# Side-chain swaps in a nanobody against an MPDU1 homolog

A glutamate set one helical turn from a lysine marks this site on the mannose-P-dolichol utilization defect 1 (MPDU1) protein homolog from Bilateria. The binder is a 125-residue nanobody. All structures and binding effects described here come from computation, and none from laboratory measurement.

Target sequence: MAASWVPAWLESLLLFLIPHSCIEELLVNFNIFHVECLKILISKVLGYGIILGSSIVKVPQVIKIVLARSAEGISIYGVLLELTAITNTLAYSYANKYPFSAYGEALFMLFQTAAIAFMVLYFQGKHAAAVGFLGCYAAILSYLLSGMAPMSLLATLHASGMPVVLVSKMIQAIANYRQGHTGQLSAITVFLLTLGSVARIFTSYQETGDSLLIMTYVVSSAANALIALQMVWYWNVSQKPKAE

Starting nanobody: QVQLQESGGGLVQAGGSLRLSCAASGHTDGLRTMGWFRQAPGKEREFVGAINLANGHTSYADSVKDRFTISRDNAKNTVYLEMNNLKPEDTAVYYCAARYLGNIYTTDPSEYLYWGQGTQVTVSS

A model of the two together, with the target as the first chain:
Amino acid sequence: MAASWVPAWLESLLLFLIPHSCIEELLVNFNIFHVECLKILISKVLGYGIILGSSIVKVPQVIKIVLARSAEGISIYGVLLELTAITNTLAYSYANKYPFSAYGEALFMLFQTAAIAFMVLYFQGKHAAAVGFLGCYAAILSYLLSGMAPMSLLATLHASGMPVVLVSKMIQAIANYRQGHTGQLSAITVFLLTLGSVARIFTSYQETGDSLLIMTYVVSSAANALIALQMVWYWNVSQKPKAE
Amino acid sequence: QVQLQESGGGLVQAGGSLRLSCAASGHTDGLRTMGWFRQAPGKEREFVGAINLANGHTSYADSVKDRFTISRDNAKNTVYLEMNNLKPEDTAVYYCAARYLGNIYTTDPSEYLYWGQGTQVTVSS
């Protein structure tokens, strides 16, 4: 027990986030400028906040497909590229035994993204391909998480996502520049992606110290920030009709 | 809660080598980084190097880069500092430190939560 004024339930909750010695420094000794304890607290709060936000991020899309019994307008290739990137991040971080708070959103997002991929194939009438996809993905995921995959493979797979993301975001940025507006981009989505990727720079630096993960989020943050700045720059000059 | 115990210090001739050990005991779950610091007489505590316990990545101060090597044995909760080509200016009390964050780049002693009692290393000319 840190102090008599700290309830047991609060101490238990805080021990989930920070070590006992940090509870004593922050709450008992009121040393609110203890740098190590603050870095731990901020990193865990940001990391779990990202995980919570990501745990349901694709659920509306899943529900929409199920209710419409159609995945019209969704590119299977785009979904598979996204699933690949999510899987590579999860496998790399899991193999390195990093804290779940540093990468846990990948776990929840792979289920949501794999479900979307299955439904895209299923509602295109390609039922055998849909079932085959699940089997193949399960086998690949099992191999990547088994400890049998060499670290060099996992690092290479994760690193290969950086140029793909950069090219994808640069294509969007060039399109925005040439047309003089950001089109149908959601301001909330763009700003949240930027803030989330910036927060992941901090959490990956503090919790993992892994230069590959840190660089991945630096690249993503720069790309997202560019698009966010374009959205601010073109905010008042957009002539595009609002999307439904 | 976490106890750090250094060992392996002693007297060595200039140009010689020495290997320090730091064993962690107690509630070691969640420790992510272990580092080495040194304090020469009359000087401030100086960063020597650090190792990330999960991925094995290391960081070193410029003054010891290429001469010192940090390694780990997670099964024994032990970190090693191999010091080669020792110079008289390396004479100091060497401290092992531990923290819960994986960032190996900080050199600030105040960011380490647990400390050992230190071991003397003396390099004679």

Numbering is sequential along each chain and follows no antibody scheme. Every swap is made in the binder and judged against the incumbent, the best design so far.

## Step 1: Y114Q

Tyr114, in the binder's CDR3 loop, only grazes target Ser21. The Y114Q mutant looks like an improvement in predicted binding and becomes the incumbent. Gln114 also touches Ser21 lightly, while binder Asn103 loses a hydrogen bond to target Tyr205. An amide may suit the serine's polar surroundings, but the contacts do not explain the gain.

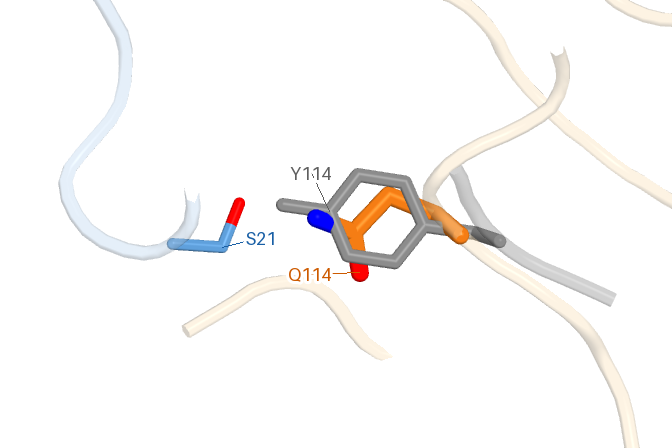
Y114Q beside target Ser21, with the old side chain gray, the new one orange and target residues blue. Each close-up shows one of several predicted models, with close polar atoms joined by dashes; the discussion ignores those that don't recur across predictions.

## Step 2: E111Y

CDR3 Glu111 forms a salt bridge with target Lys39 but also lies against the like-charged target Glu36. E111Y leaves predicted binding about unchanged, so the incumbent stays. The tyrosine packs on target Val35 and Glu36. New packing and relief from repulsion probably offset the lost salt bridge.

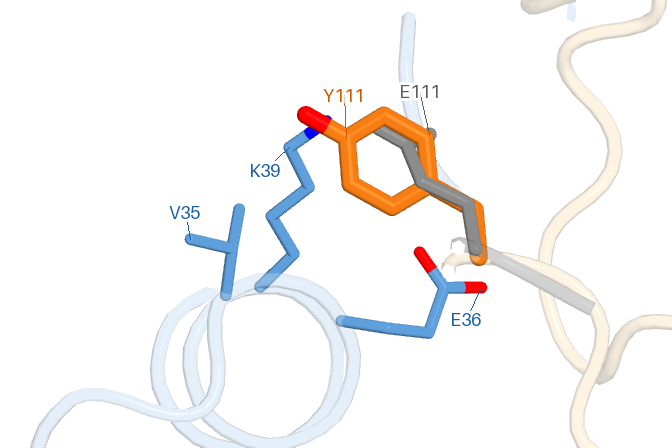
E111Y with target Val35, Glu36 and Lys39.

## Step 3: Y100R

CDR3 Tyr100 rests on target Pro19. In the incumbent, Y100R seems unfavorable to modelled binding and is dropped. Arginine still reaches the proline, but a flexible, charged chain is probably a poorer partner for that nonpolar ring than an aromatic face.

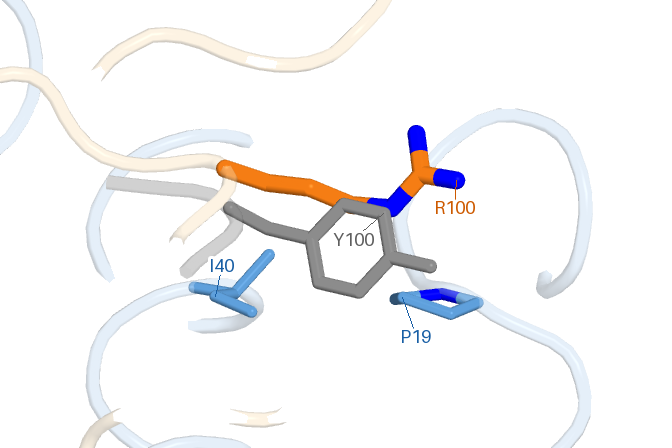
Y100R with target Pro19 and Ile40.

## Step 4: G102K

CDR3 Gly102 makes a backbone-to-backbone hydrogen bond with target Gln206. G102K is predicted to reduce affinity sharply and is discarded. The mutant cannot be placed reliably on the target, so its contacts are unknown. The close approach of the backbones may leave no room for lysine, or the loop may need a conformation that favors glycine.

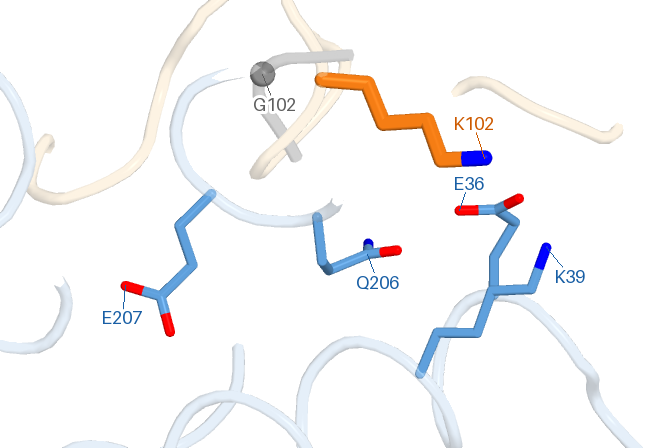
G102K with target Glu36, Lys39, Gln206 and Glu207.

## Step 5: A54L and R99E

Ala54, in CDR2, brushes target Asn96, Lys97 and Tyr98, and CDR3 Arg99 forms a salt bridge with target Glu36. The double mutant looks like a major setback for predicted binding, and neither swap is kept. Leu54 makes only glancing contacts, while Glu99 puts a negative charge beside Glu36. Turning attraction into repulsion is the likelier cause, although the swaps are not separated.

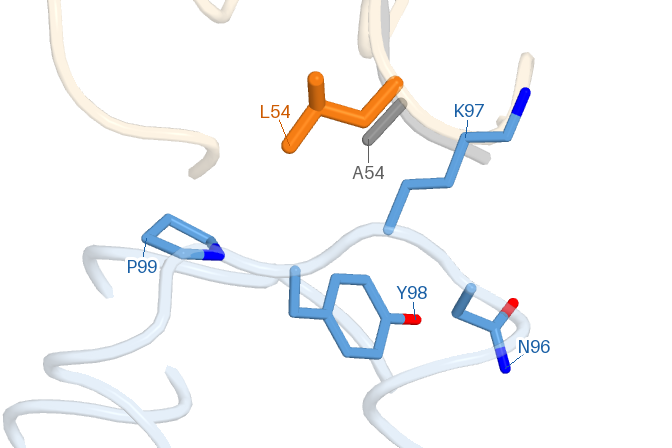
A54L with target Asn96, Lys97, Tyr98 and Pro99.

## Step 6: L101G

CDR3 Leu101 packs against target Lys39, Ile40 and Gln206. L101G greatly weakens predicted binding and is rejected. No dependable arrangement of the complex emerges. Leucine probably anchors the loop between two target helices, and glycine both removes that nonpolar bulk and loosens the backbone.

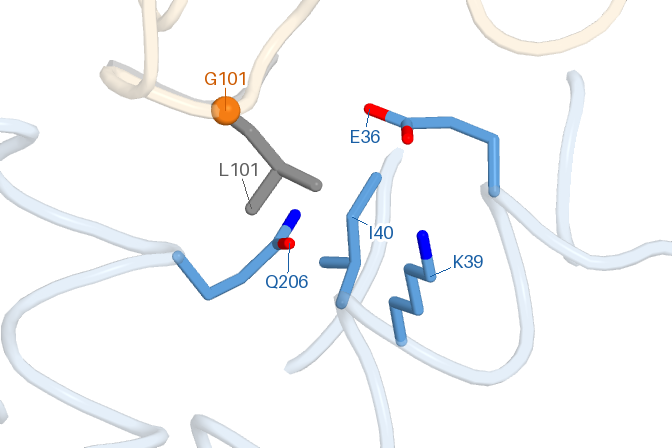
L101G with target Glu36, Lys39, Ile40 and Gln206.

## Step 7: A54N and D108G

Binder Ala54 has only slight contact with target Asn96, Lys97 and Tyr98, and CDR3 Asp108 has no lasting contact with the target. Together, the swaps appear favorable to computed binding, and both enter the incumbent.

Asn54 hydrogen-bonds to the backbone of Asn96 and Lys97 and packs on Tyr98, taking over a packing contact that binder Asn55 loses. Gly108 stays clear of the target. An amide meeting exposed backbone is a plausible source of the gain, but an indirect effect of D108G cannot be excluded.

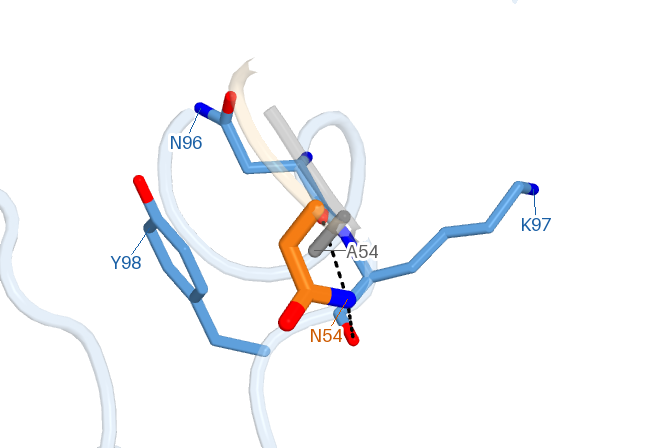
A54N with target Asn96, Lys97 and Tyr98.

## Step 8: R99L

Binder Arg99 pairs with target Glu36 while lying near the like-charged target Lys39. R99L is classed as strongly affinity-reducing in the prediction and is set aside. Leucine packs on Glu36, and binder Gly102 and Asn103 gain backbone hydrogen bonds. The salt bridge apparently outweighs these gains and any relief from repulsion by Lys39.

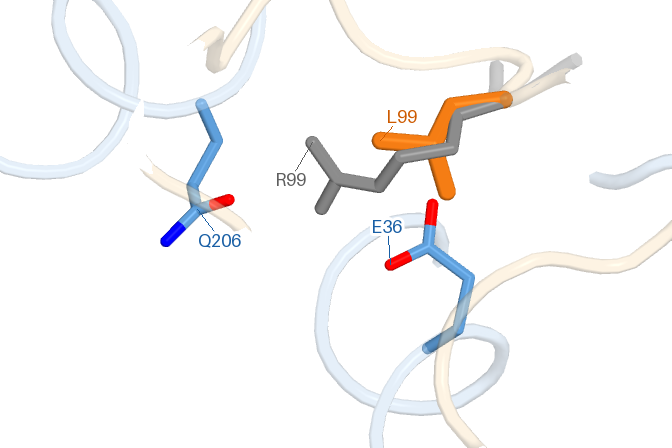
R99L with target Glu36 and Gln206.

## Step 9: N54E

Binder Asn54 bonds to the backbone of target Asn96 and Lys97 and leans on Tyr98. The N54E mutant looks like a step backward in modelled binding, so asparagine remains. Glutamate packs on Lys97 without forming a salt bridge, and the backbone bonds disappear. A likely reason is that a carboxylate, unlike an amide, cannot donate hydrogen bonds to backbone carbonyls.

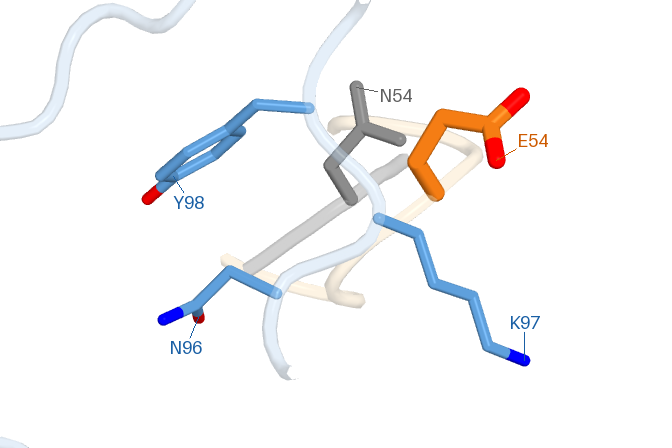
N54E with target Asn96, Lys97 and Tyr98.

## Step 10: Y105I

CDR3 Tyr105 makes only marginal contact with target Tyr205. Y105I severely weakens predicted binding and is not retained. The mutant's position on the target is uncertain, and so slight a contact does not account for the loss. The tyrosine may instead support the shape of CDR3.

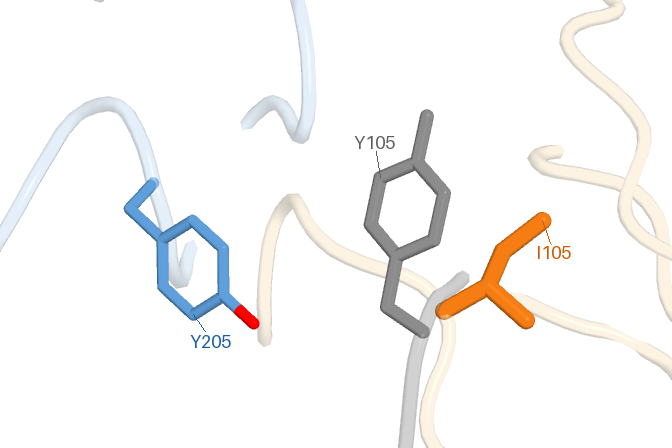
Y105I, laid onto the earlier design's pose, with target Tyr205.

## Step 11: N54T and L101D

Binder Asn54 holds the backbone of target Asn96 and Lys97, while binder Leu101 sits against target Lys39, Ile40 and Gln206. The pair seems unfavorable to predicted binding, and the incumbent stands.

Thr54 packs on Lys97 without the backbone bonds. Asp101 hydrogen-bonds to Gln206, but loses the packing on Lys39 and Ile40 and brings its charge near target Glu36. Either swap could be responsible, and new hydrogen bonds from binder Gly102 and Tyr105 apparently fail to compensate.

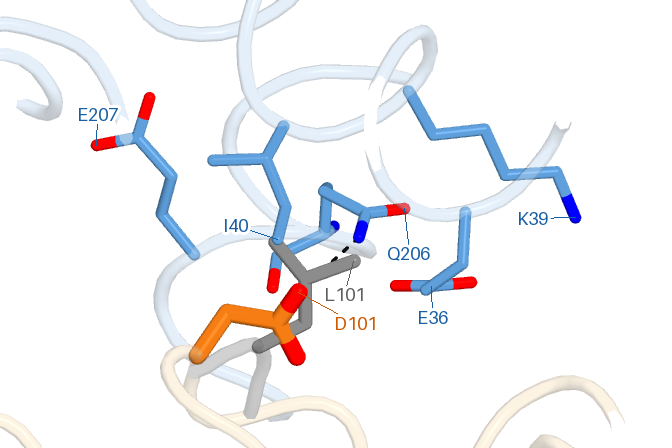
L101D with target Glu36, Lys39, Ile40, Gln206 and Glu207.

## Step 12: N54Y and L101I

These swaps again replace binder Asn54, on the target's Asn96–Tyr98 stretch, and binder Leu101, on target Lys39, Ile40 and Gln206. The prediction is a large drop in affinity, and both are discarded. Tyr54 merely skims Asn96 and Lys97, whereas Ile101 keeps leucine's packing partners. The visible loss is at position 54, but isoleucine's branching near the backbone could also strain CDR3.

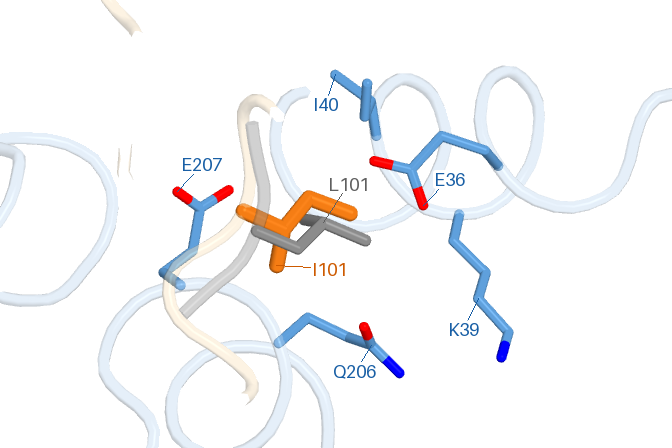
L101I with target Glu36, Lys39, Ile40, Gln206 and Glu207.

## Step 13: Y100H

Binder Tyr100 lies against target Pro19. The Y100H mutant looks essentially neutral for computed binding, and the incumbent keeps tyrosine. Histidine packs on the same proline. Taken with the arginine result, this suggests that a flat ring matters more here than tyrosine's hydroxyl.

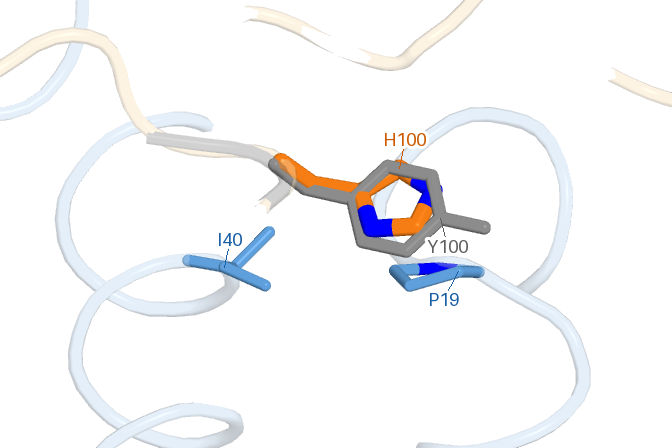
Y100H with target Pro19 and Ile40.

## Step 14: R99F

Binder Arg99 supplies the salt bridge to target Glu36. R99F weakens predicted binding by a wide margin and is rejected. Phenylalanine packs on target Glu36 and Ile40, and binder Asn103 gains hydrogen bonds. As with leucine, nonpolar contact seems unable to replace a positive charge facing the glutamate.

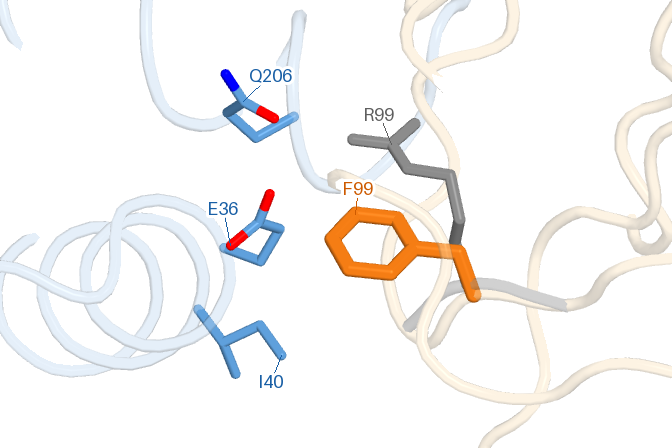
R99F with target Glu36, Ile40 and Gln206.

## Step 15: N52F

CDR2 Asn52 hydrogen-bonds to the backbone of target Thr208. Placed in the incumbent, N52F appears to favor predicted binding and is carried forward.

Phe52 gives up that bond and packs on target Tyr98. Its neighbors adjust: binder Asn54 shifts its packing from Tyr98 to target Lys97, and binder Asn55 trades a hydrogen bond to Tyr98 for one to the backbone of target Asn96. The aromatic contact probably drives the gain, perhaps helped by this rearrangement.

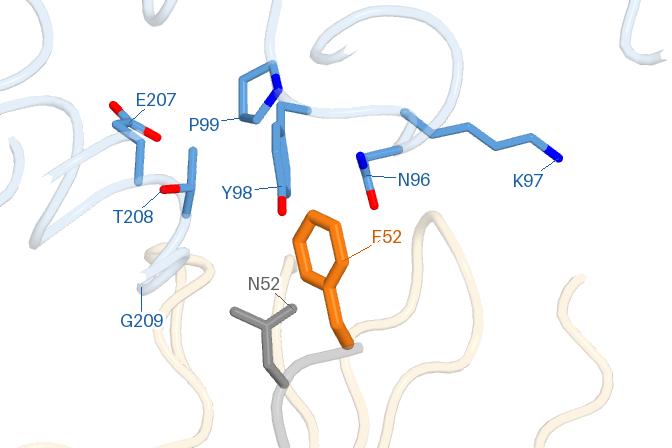
N52F with target Asn96 through Pro99 and Glu207 through Gly209.

## Step 16: L101G

Binder Leu101 still packs on target Lys39, Ile40 and Gln206, now in an incumbent with a remodelled CDR2. L101G is predicted to reduce affinity, less drastically than in step 6, and is not kept. Glycine retains only a faint contact with Gln206, and binder Asn103 loses its backbone bond to that residue. CDR2 may now hold the complex in place better, but leucine's packing still appears to matter.

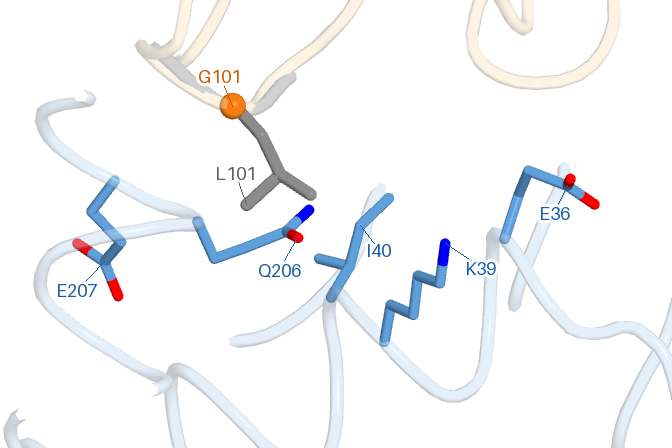
L101G with target Glu36, Lys39, Ile40, Gln206 and Glu207.

## The best design and what the target favors

The best design is the incumbent from step 15, carrying N52F, A54N, D108G and Y114Q. It is predicted to bind far better than the starting nanobody, and its interface is modelled with confidence.

Final nanobody: QVQLQESGGGLVQAGGSLRLSCAASGHTDGLRTMGWFRQAPGKEREFVGAIFLNNGHTSYADSVKDRFTISRDNAKNTVYLEMNNLKPEDTAVYYCAARYLGNIYTTGPSEYLQWGQGTQVTVSS

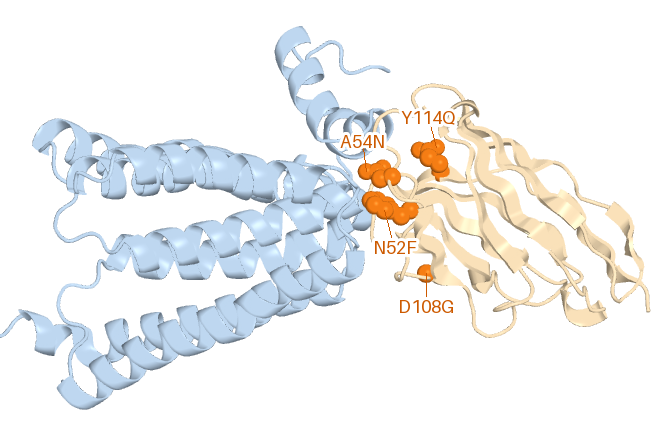
The whole final complex, with the target pale blue, the binder pale orange and side chains that differ from the start as orange spheres.

The predictions favor a CDR3 that presents arginine at position 99 to target Glu36, leucine at 101 to target Lys39, Ile40 and Gln206, and glycine at 102 against the Gln206 backbone. They also favor a ring at binder position 100 on target Pro19, and tyrosine at 105 despite its slight contact. Binder position 111 accepts glutamate or tyrosine, and glutamine at 114 hydrogen-bonds to target Ser21 in the final model.

In CDR2, the predictions favor phenylalanine at 52 against target Tyr98, with asparagines at 54 and 55 bonding to the backbone of target Lys97 and Asn96. They argue against nonpolar residues at binder position 99, acidic residues at 54 or 99, arginine at 100, loss of the side chain at 101, lysine at 102 and isoleucine at 105.